The starting design is an antibody Fv whose heavy chain (HC) and light chain (LC) sit against helices, strands and loops of a ParB/Sulfiredoxin domain-containing protein from Streptomyces. Every structure and change in binding here is computed, not measured.

Target: MSAVARYRGTLPTALLSDAAIRPTEYTRWAHAHTRFARREKDAAILAGLLETIPQRGLDVPVVLGISDRYGDVYVADGHHRAVALRILRAPRFPFHWYWIKNSGVHIEERPFPYYLLTPPARTA

Starting design, numbered sequentially along each chain: VH: QVQLVQSGAEVKKPGASVKVSCKAFGYTFTDYAIHWVRQAPGQGLEWVGWINPARGWTNYAQKFQGRVTMTRDTSISTAYMELSRLRSDDTAVYYCARLDYQKLAVDIWGQGTMVTVSS VL: DIQMTQSPSSVSASVGDRVTIACRASESSQSSLNWYQQRPGKAPQLLIYADDTLQSGVPSRFSGSGSGTDFTLTINSLQPEDFATYYCQQHDKNSMTFGGGTKLEIK

Computed backbone of the complex, before any changes:
Amino acid sequence: MSAVARYRGTLPTALLSDAAIRPTEYTRWAHAHTRFARREKDAAILAGLLETIPQRGLDVPVVLGISDRYGDVYVADGHHRAVALRILRAPRFPFHWYWIKNSGVHIEERPFPYYLLTPPARTA
Amino acid sequence: QVQLVQSGAEVKKPGASVKVSCKAFGYTFTDYAIHWVRQAPGQGLEWVGWINPARGWTNYAQKFQGRVTMTRDTSISTAYMELSRLRSDDTAVYYCARLDYQKLAVDIWGQGTMVTVSS
Amino acid sequence: DIQMTQSPSSVSASVGDRVTIACRASESSQSSLNWYQQRPGKAPQLLIYADDTLQSGVPSRFSGSGSGTDFTLTINSLQPEDFATYYCQQHDKNSMTFGGGTKLEIK
Repeated sequence: MSAVARYRGTLPTALLSDAAIRPTEYTRWAHAHTRFARREKDAAILAGLLETIPQRGLDVPVVLGISDRYGDVYVADGHHRAVALRILRAPRFPFHWYWIKNSGVHIEERPFPYYLLTPPARTA
Repeated sequence: QVQLVQSGAEVKKPGASVKVSCKAFGYTFTDYAIHWVRQAPGQGLEWVGWINPARGWTNYAQKFQGRVTMTRDTSISTAYMELSRLRSDDTAVYYCARLDYQKLAVDIWGQGTMVTVSS
Repeated sequence: DIQMTQSPSSVSASVGDRVTIACRASESSQSSLNWYQQRPGKAPQLLIYADDTLQSGVPSRFSGSGSGTDFTLTINSLQPEDFATYYCQQHDKNSMTFGGGTKLEIK
């Protein structure tokens, strides 16, 4: 088995956007917002985050992934946290990131690929 | 230390093209987007577009779509903006500027390149 | 698309004065607001980013405030080097939009 390494940092919350850091389980961030507002369990999770983040910050970082297929950055884990940060308009968010290749994780040897935060516009 | 250095002033006739260069010093060129912004004499700032130097990806303001081409040569850390079919209202100072993703702001600006279009 | 309106378009003030410059966005967005200073004959320089964070080397007499659609740049105790044009700026999707500028002139 190979060691899994994670890189961490902070980024402006405004980058949690369809144009920069997209969601993975939803087509657009607006869809995630709507889904979480409509479902009782998700709304309860959001309510808790909206209360705690202003007081103590975000305890668990958002996890970012790199898409080899699309050459962009996506939220791998933490969609409720991301939506809460967007609602609060928090200035920044903490993150961990990793780059999963077909044969394993390849991360700690490179700095975060900031250049992927400006992918081309696309219809899909 | 960290700086962007642009090519010199250009005088062009209507219908011609101009290509402005922007060479980066003191940082990793491919880690930051390069934005191009122009300023007509006595006027405000107008965004022209950006290029992602690592991938060559571009995005242009609608006003310039079809007339502007942004390229780069990563081996010499240089970005280029070419504007074609020039007209007199393209007379402006053209700036390149580096976007810092940690700030979401352009924090380093070139000195500007005056492009004058006159018959 | 977001339109940025600055006011006033120009202002005359004296050294030592307090000046307030406004910037209004046509709609609220997730983007932070930035301020740039442009001295005559020079390129713009980043002054404030993320609404209220001073760029390195910017004196503490500058401050930014506001949220949503209404933002303010304040300069306390003007100095001779502060006479310049000031621009606000936001990102609109992957593009940038600038305000029309506010020229600060010596009285």

In the third HC binding loop, Tyr101 lies against target Tyr114, Leu117 and Thr118, hydrogen bonding to the last. HC Gln102 hydrogen bonds to target Thr10, Arg92 and Tyr114, while HC Leu104 covers target Pro12, Ala14 and Leu15. The second HC loop sets Trp50, Asn52, Ala54 and Trp57 along the target's stretch from Tyr115 to Pro120. LC Ser28 and Ser29 hydrogen bond to target Arg89. This design is our first baseline.

Does mutating HC tyrosine 101 to methionine leave binding intact? No, predicted binding is severely impaired. Methionine is hydrophobic, but has neither a ring to lay against target Tyr114 and Leu117 nor a hydroxyl for Thr118. That may explain the loss, though no reliable bound structure emerges to confirm it.

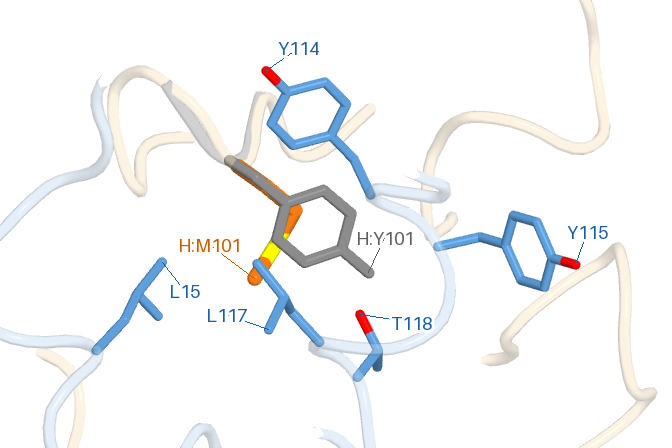
HC tyrosine 101 to methionine, with the old side chain gray, the new one orange, and target residues including Tyr114, Leu117 and Thr118 blue. Each close-up shows one of several predicted models, with close polar atoms joined by dashes; a bond that most other predictions lack is treated as absent in the text.

Is HC asparagine 52 to tyrosine, together with HC arginine 55 to isoleucine, a gain or a loss, in your view? A large loss, by prediction. HC Asn52 hydrogen bonds to target Thr118 and the Tyr115 backbone, while HC Arg55 grazes target Tyr115 and Leu116. A bulky tyrosine may crowd this spot, but the new placement is uncertain and neither mutation can be blamed alone.

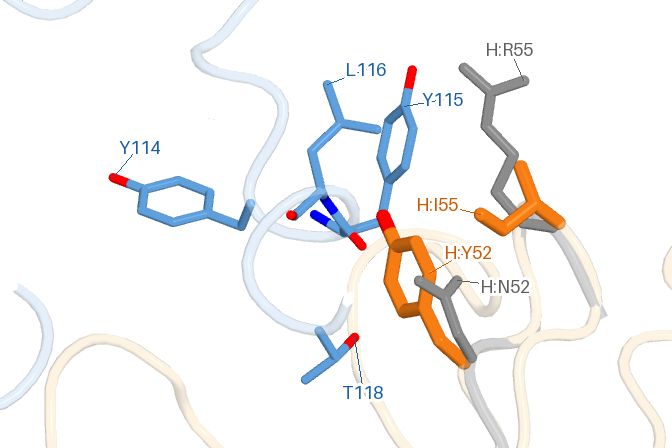
HC asparagine 52 to tyrosine and arginine 55 to isoleucine, laid onto the baseline pose near target Tyr115, Leu116 and Thr118.

Can you say whether HC asparagine 52 to valine, with LC serine 29 to arginine, raises binding? It does in the prediction, and this design becomes the baseline. Valine trades the asparagine's hydrogen bonds for nonpolar contact with target Tyr115. LC Arg29 keeps the bond to target Arg89 through its own backbone, which needs no particular side chain, and LC Asn94 gains a hydrogen bond to the backbone of target Pro119. Compact packing plausibly helps, but the credit belongs to the pair.

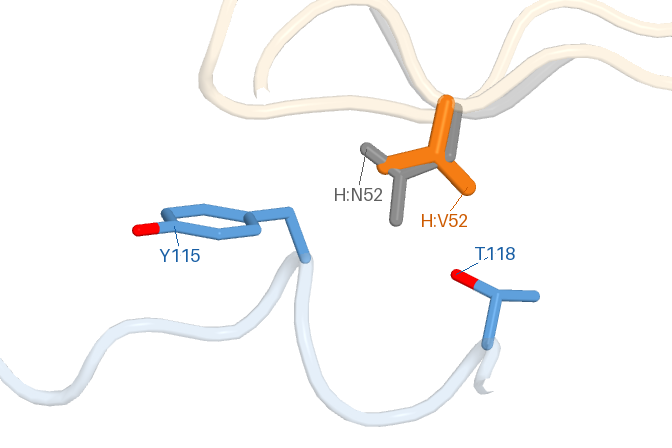
HC asparagine 52 to valine, beside target Tyr115 and Thr118.

Does HC leucine 104 to methionine sacrifice binding strength? Yes, a great deal of predicted strength goes. In the baseline, leucine rests on the nonpolar patch of target Pro12 and Leu15. Its branched shape may fit there better than a longer, more flexible chain, though the methionine design cannot be placed with confidence.

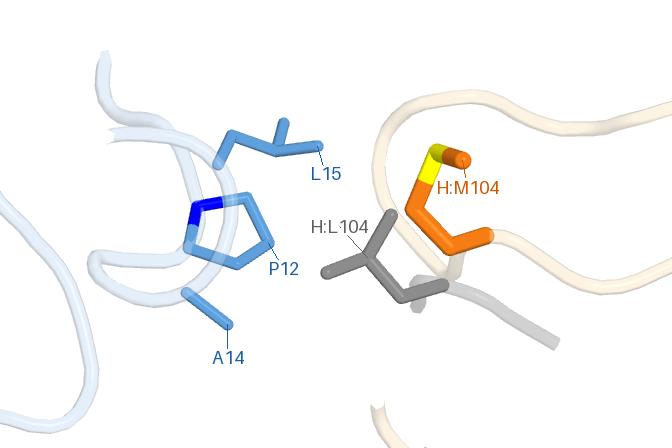
HC leucine 104 to methionine, with target Pro12, Ala14 and Leu15.

Would HC tryptophan 57 to asparagine bind any differently from the baseline? Yes, it is expected to bind more weakly. The broad indole spans target Gly71, Leu116, Thr118, Pro119 and Pro120, whereas asparagine only brushes the prolines. LC Asn94 also loses its bond to target Pro119. Aromatic rings pack well against proline, so the lost surface is a likely cause.

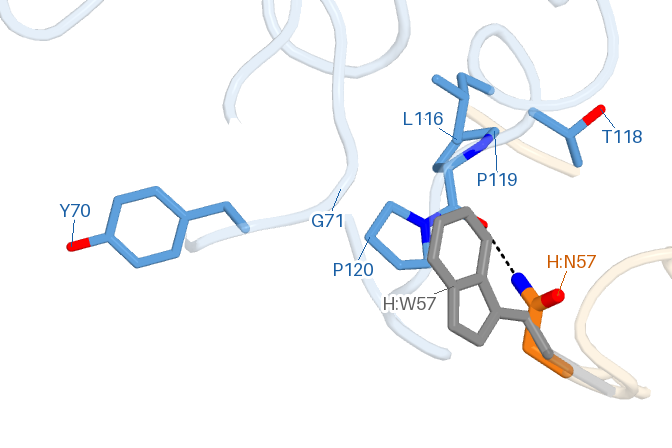
HC tryptophan 57 to asparagine, among target Gly71, Leu116, Thr118, Pro119 and Pro120.

Does binding survive HC arginine 55 to lysine combined with LC serine 28 to glycine? No, modelled binding falls sharply, leaving no dependable pose. In this baseline HC Arg55 leans on target Tyr115, and LC Ser28 only skims target Arg89. Lysine keeps the charge but lacks the flat guanidinium group, and glycine can loosen a loop. Either could matter.

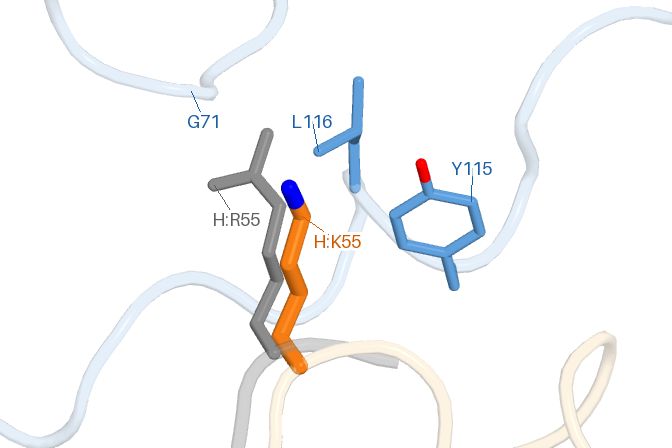
HC arginine 55 to lysine, near target Gly71, Tyr115 and Leu116.

Would you call HC tyrosine 101 to valine a gain or a loss? Seemingly a heavy loss, as computed. The tyrosine now contacts target Tyr115 as well as Tyr114, Leu117 and Thr118. Valine cannot supply its side-chain hydrogen bond and is probably too short to span that surface, although its own contacts are unresolved.

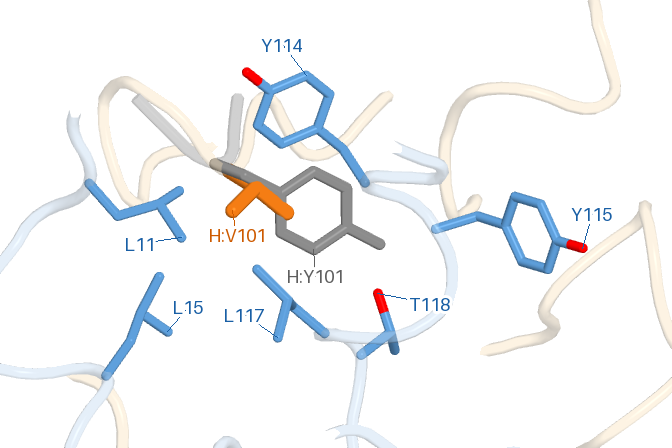
HC tyrosine 101 to valine, with target Tyr114, Tyr115, Leu117 and Thr118.

Does HC alanine 54 to glycine, with LC serine 28 to glycine, raise binding? It doesn't; predicted binding drops steeply, and the bound arrangement is uncertain. The alanine methyl that meets target Tyr115 is gone, as is the serine side chain near target Arg89. Both loops may become more flexible, but we cannot separate the effects.

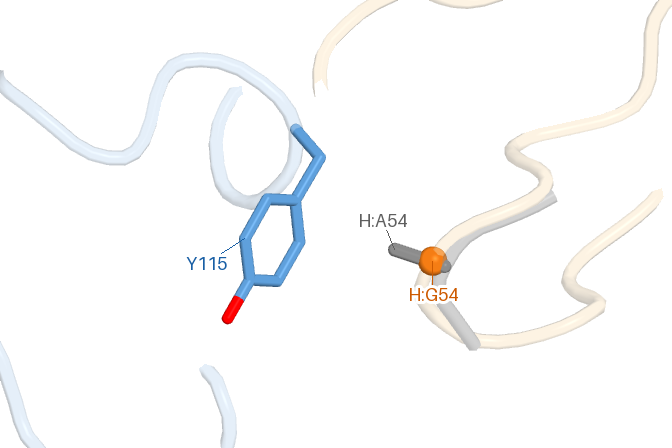
HC alanine 54 to glycine, beside target Tyr115.

Does HC tyrosine 101 to leucine cost binding strength? Yes, the computed cost is large, and no convincing complex results. Leucine offers nonpolar bulk without a flat face for the surface around target Tyr114 or a hydroxyl for target Thr118. Hydrophobicity alone appears insufficient.

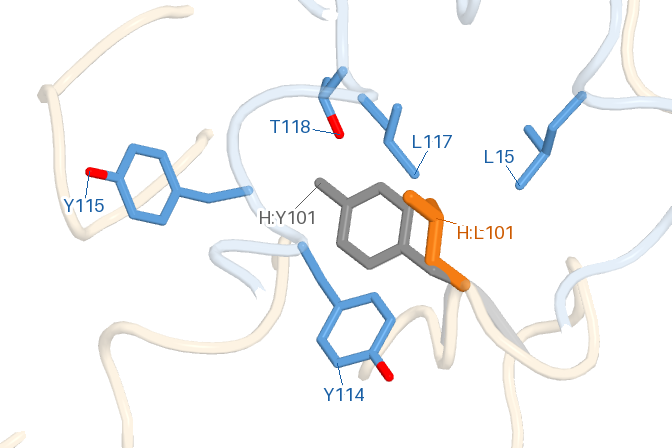
HC tyrosine 101 to leucine, near target Leu15, Tyr114, Leu117 and Thr118.

Would HC aspartate 31 to asparagine change how the antibody binds? Yes, it is predicted to bind far more weakly. Either residue makes only glancing contact with target Tyr115, though elsewhere LC Gln30 loses a hydrogen bond to the backbone of target Arg86. The mutation removes a negative charge, but the local contacts do not explain so large a drop.

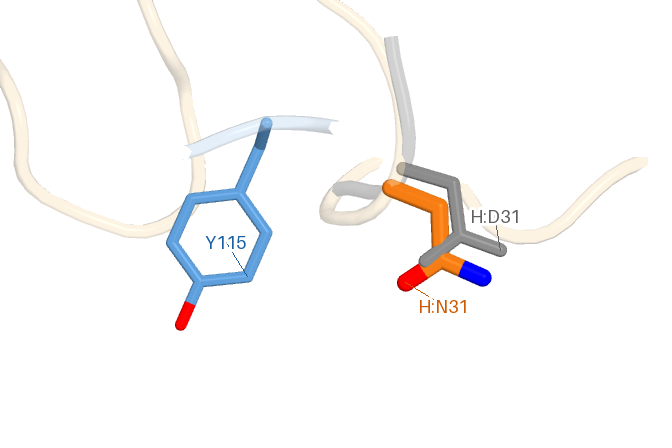
HC aspartate 31 to asparagine, next to target Tyr115.

Does LC serine 31 to arginine leave binding intact? Yes, and predicted binding improves, making this the baseline. Serine hardly reaches target Ala14, whereas the long arginine lies against target Pro91. LC Gln30 gains contact with target Ala14, while HC Trp57 gives up its packing on target Thr118. The added LC packing seems to outweigh that loss.

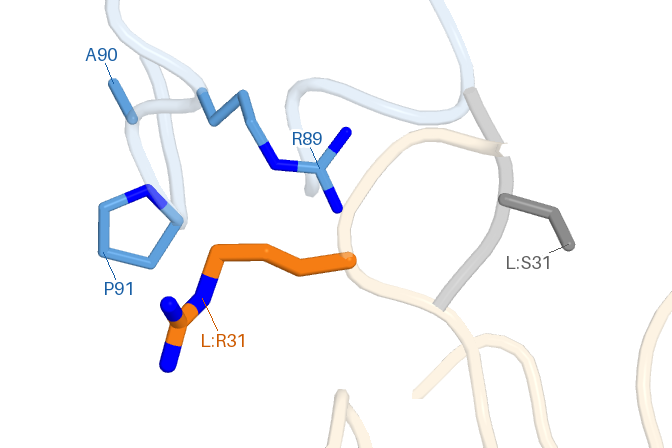
LC serine 31 to arginine, with the old binder laid onto the new pose by target Arg89, Ala90 and Pro91.

What is your verdict on HC arginine 55 to methionine, gain or loss? A large predicted loss. Methionine still rests on target Tyr115, and HC Val52 even gains contact with target Thr118, so the contacts leave this unexplained. The guanidinium group may matter, which would also fit the earlier design containing lysine.

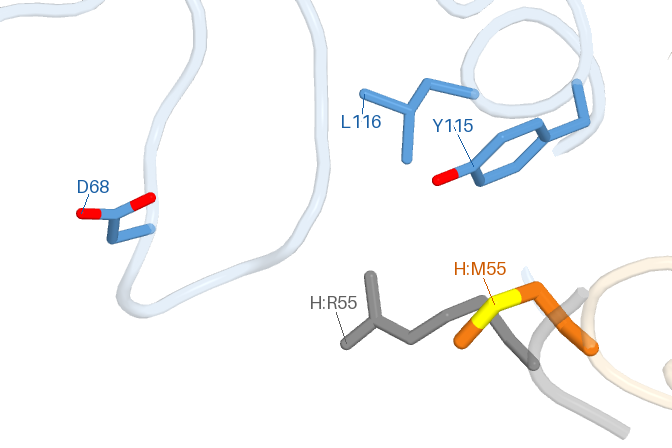
HC arginine 55 to methionine, with target Asp68, Tyr115 and Leu116.

Would you say HC glutamine 102 to aspartate raises binding? It doesn't; computed binding is far lower. Glutamine hydrogen bonds to target Arg92, Tyr114 and the Thr10 backbone, and its own backbone also bonds to that arginine. Aspartate might seem a good partner for arginine, but it is shorter and its side chain cannot donate hydrogen bonds. The network probably breaks, though we have no trustworthy pose to inspect.

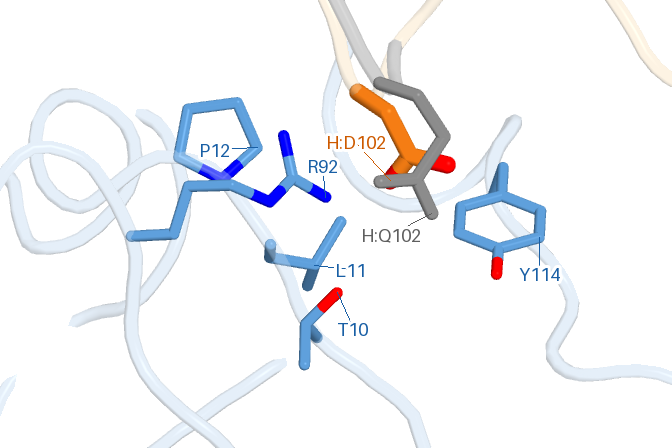
HC glutamine 102 to aspartate, laid onto the baseline pose near target Thr10, Arg92 and Tyr114.

Does HC tyrosine 101 to glutamine, with LC arginine 29 to aspartate, sacrifice strength? Yes, severely in the prediction, and the placement becomes doubtful. Glutamine can hydrogen bond but has no ring for the surface around target Tyr114. Aspartate reverses the charge where the LC backbone bonds to target Arg89. Earlier designs make the tyrosine's removal the suspect, but this one cannot apportion blame.

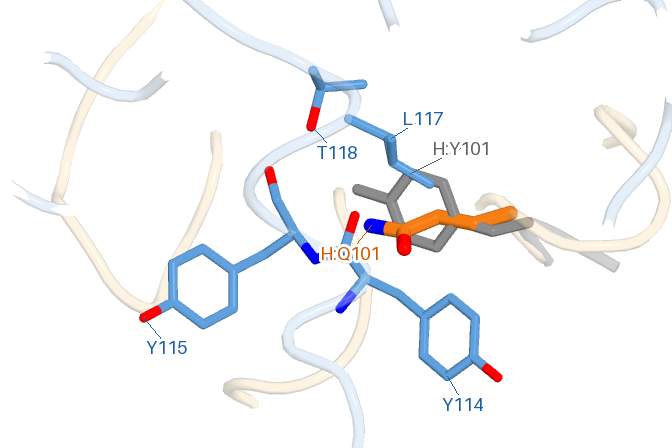
HC tyrosine 101 to glutamine, laid onto the baseline pose near target Tyr114, Tyr115, Leu117 and Thr118.

Would HC tyrosine 101 to leucine bind any differently from the baseline, now that LC Arg31 is present? Yes, far more weakly by prediction, again without a settled pose. The added contact at target Pro91 apparently cannot replace the tyrosine's packing and its hydrogen bond to target Thr118.

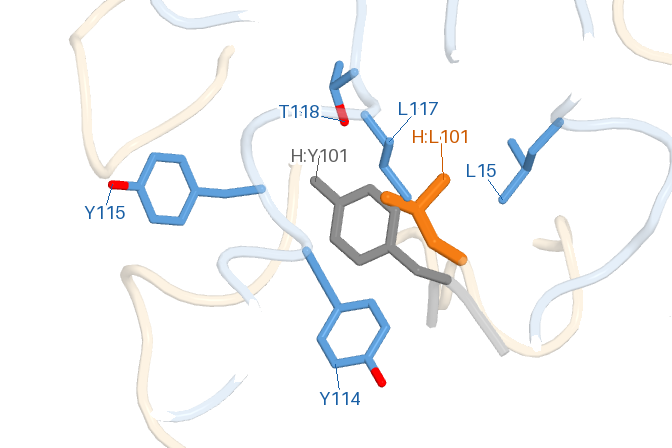
HC tyrosine 101 to leucine, among target Tyr114, Tyr115, Leu117 and Thr118.

Does pairing HC tyrosine 101 to leucine with LC lysine 93 to valine leave binding intact? No, modelled binding is badly impaired, and the new contacts are uncertain. LC Lys93 only grazes target Ala19, while the tyrosine is central. Since the leucine alone brings a large loss, we learn only that valine does not rescue it.

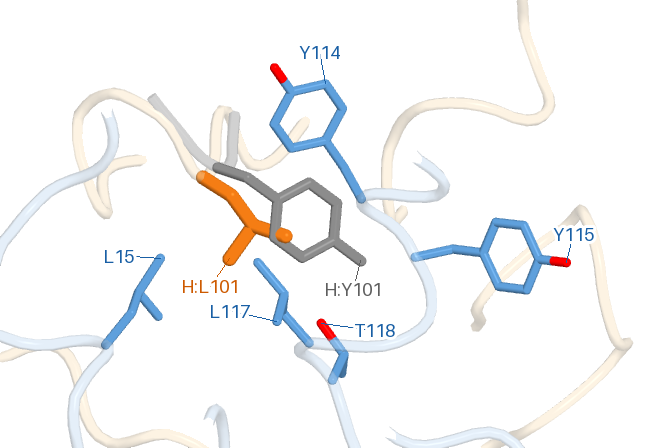
HC tyrosine 101 to leucine, beside target Leu15, Tyr114, Leu117 and Thr118.

The best design overall carries HC asparagine 52 to valine, LC serine 29 to arginine and LC serine 31 to arginine. Its interface is confidently modelled, and it is predicted to bind far better than the start.

Final design: VH: QVQLVQSGAEVKKPGASVKVSCKAFGYTFTDYAIHWVRQAPGQGLEWVGWIVPARGWTNYAQKFQGRVTMTRDTSISTAYMELSRLRSDDTAVYYCARLDYQKLAVDIWGQGTMVTVSS VL: DIQMTQSPSSVSASVGDRVTIACRASESRQRSLNWYQQRPGKAPQLLIYADDTLQSGVPSRFSGSGSGTDFTLTINSLQPEDFATYYCQQHDKNSMTFGGGTKLEIK

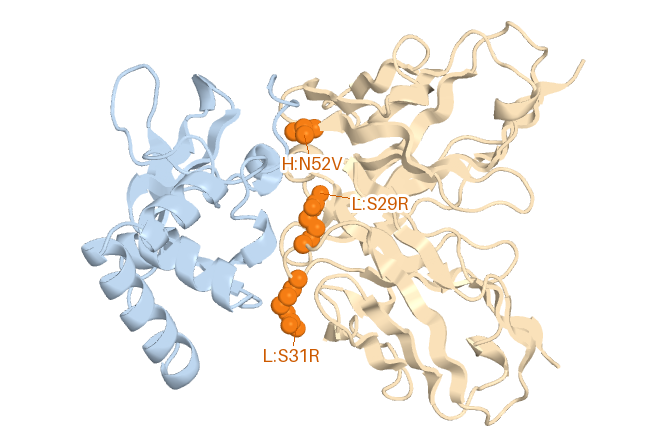
The whole final complex, with the target pale blue, the binder pale orange and side chains that differ from the start as orange spheres.

So what does this target want? The predictions favor a third HC loop with an aromatic, hydrogen-bonding Tyr101 against target Tyr114 to Thr118, an amide at Gln102 linking target Thr10, Arg92 and Tyr114, and a branched Leu104 on target Ala14 and Leu15. In the second HC loop, they favor compact Val52 and Ala54 with Arg55 around target Tyr115, and the broad rings of Trp50 and Trp57 over target Thr118 to Pro120.

On the LC, they favor a long Arg31 reaching target Pro91, supported by hydrogen bonds from Arg29, Gln30 and Asn94 to target Arg89, Arg86 and Pro119, respectively. They argue against replacing the HC rings at 101 and 57 with nonaromatic residues, aspartate at HC 102, and the glycine-containing pairs tried here. Even mild-looking changes, such as methionine at HC 55 or 104 and asparagine at HC 31, are predicted to cost heavily.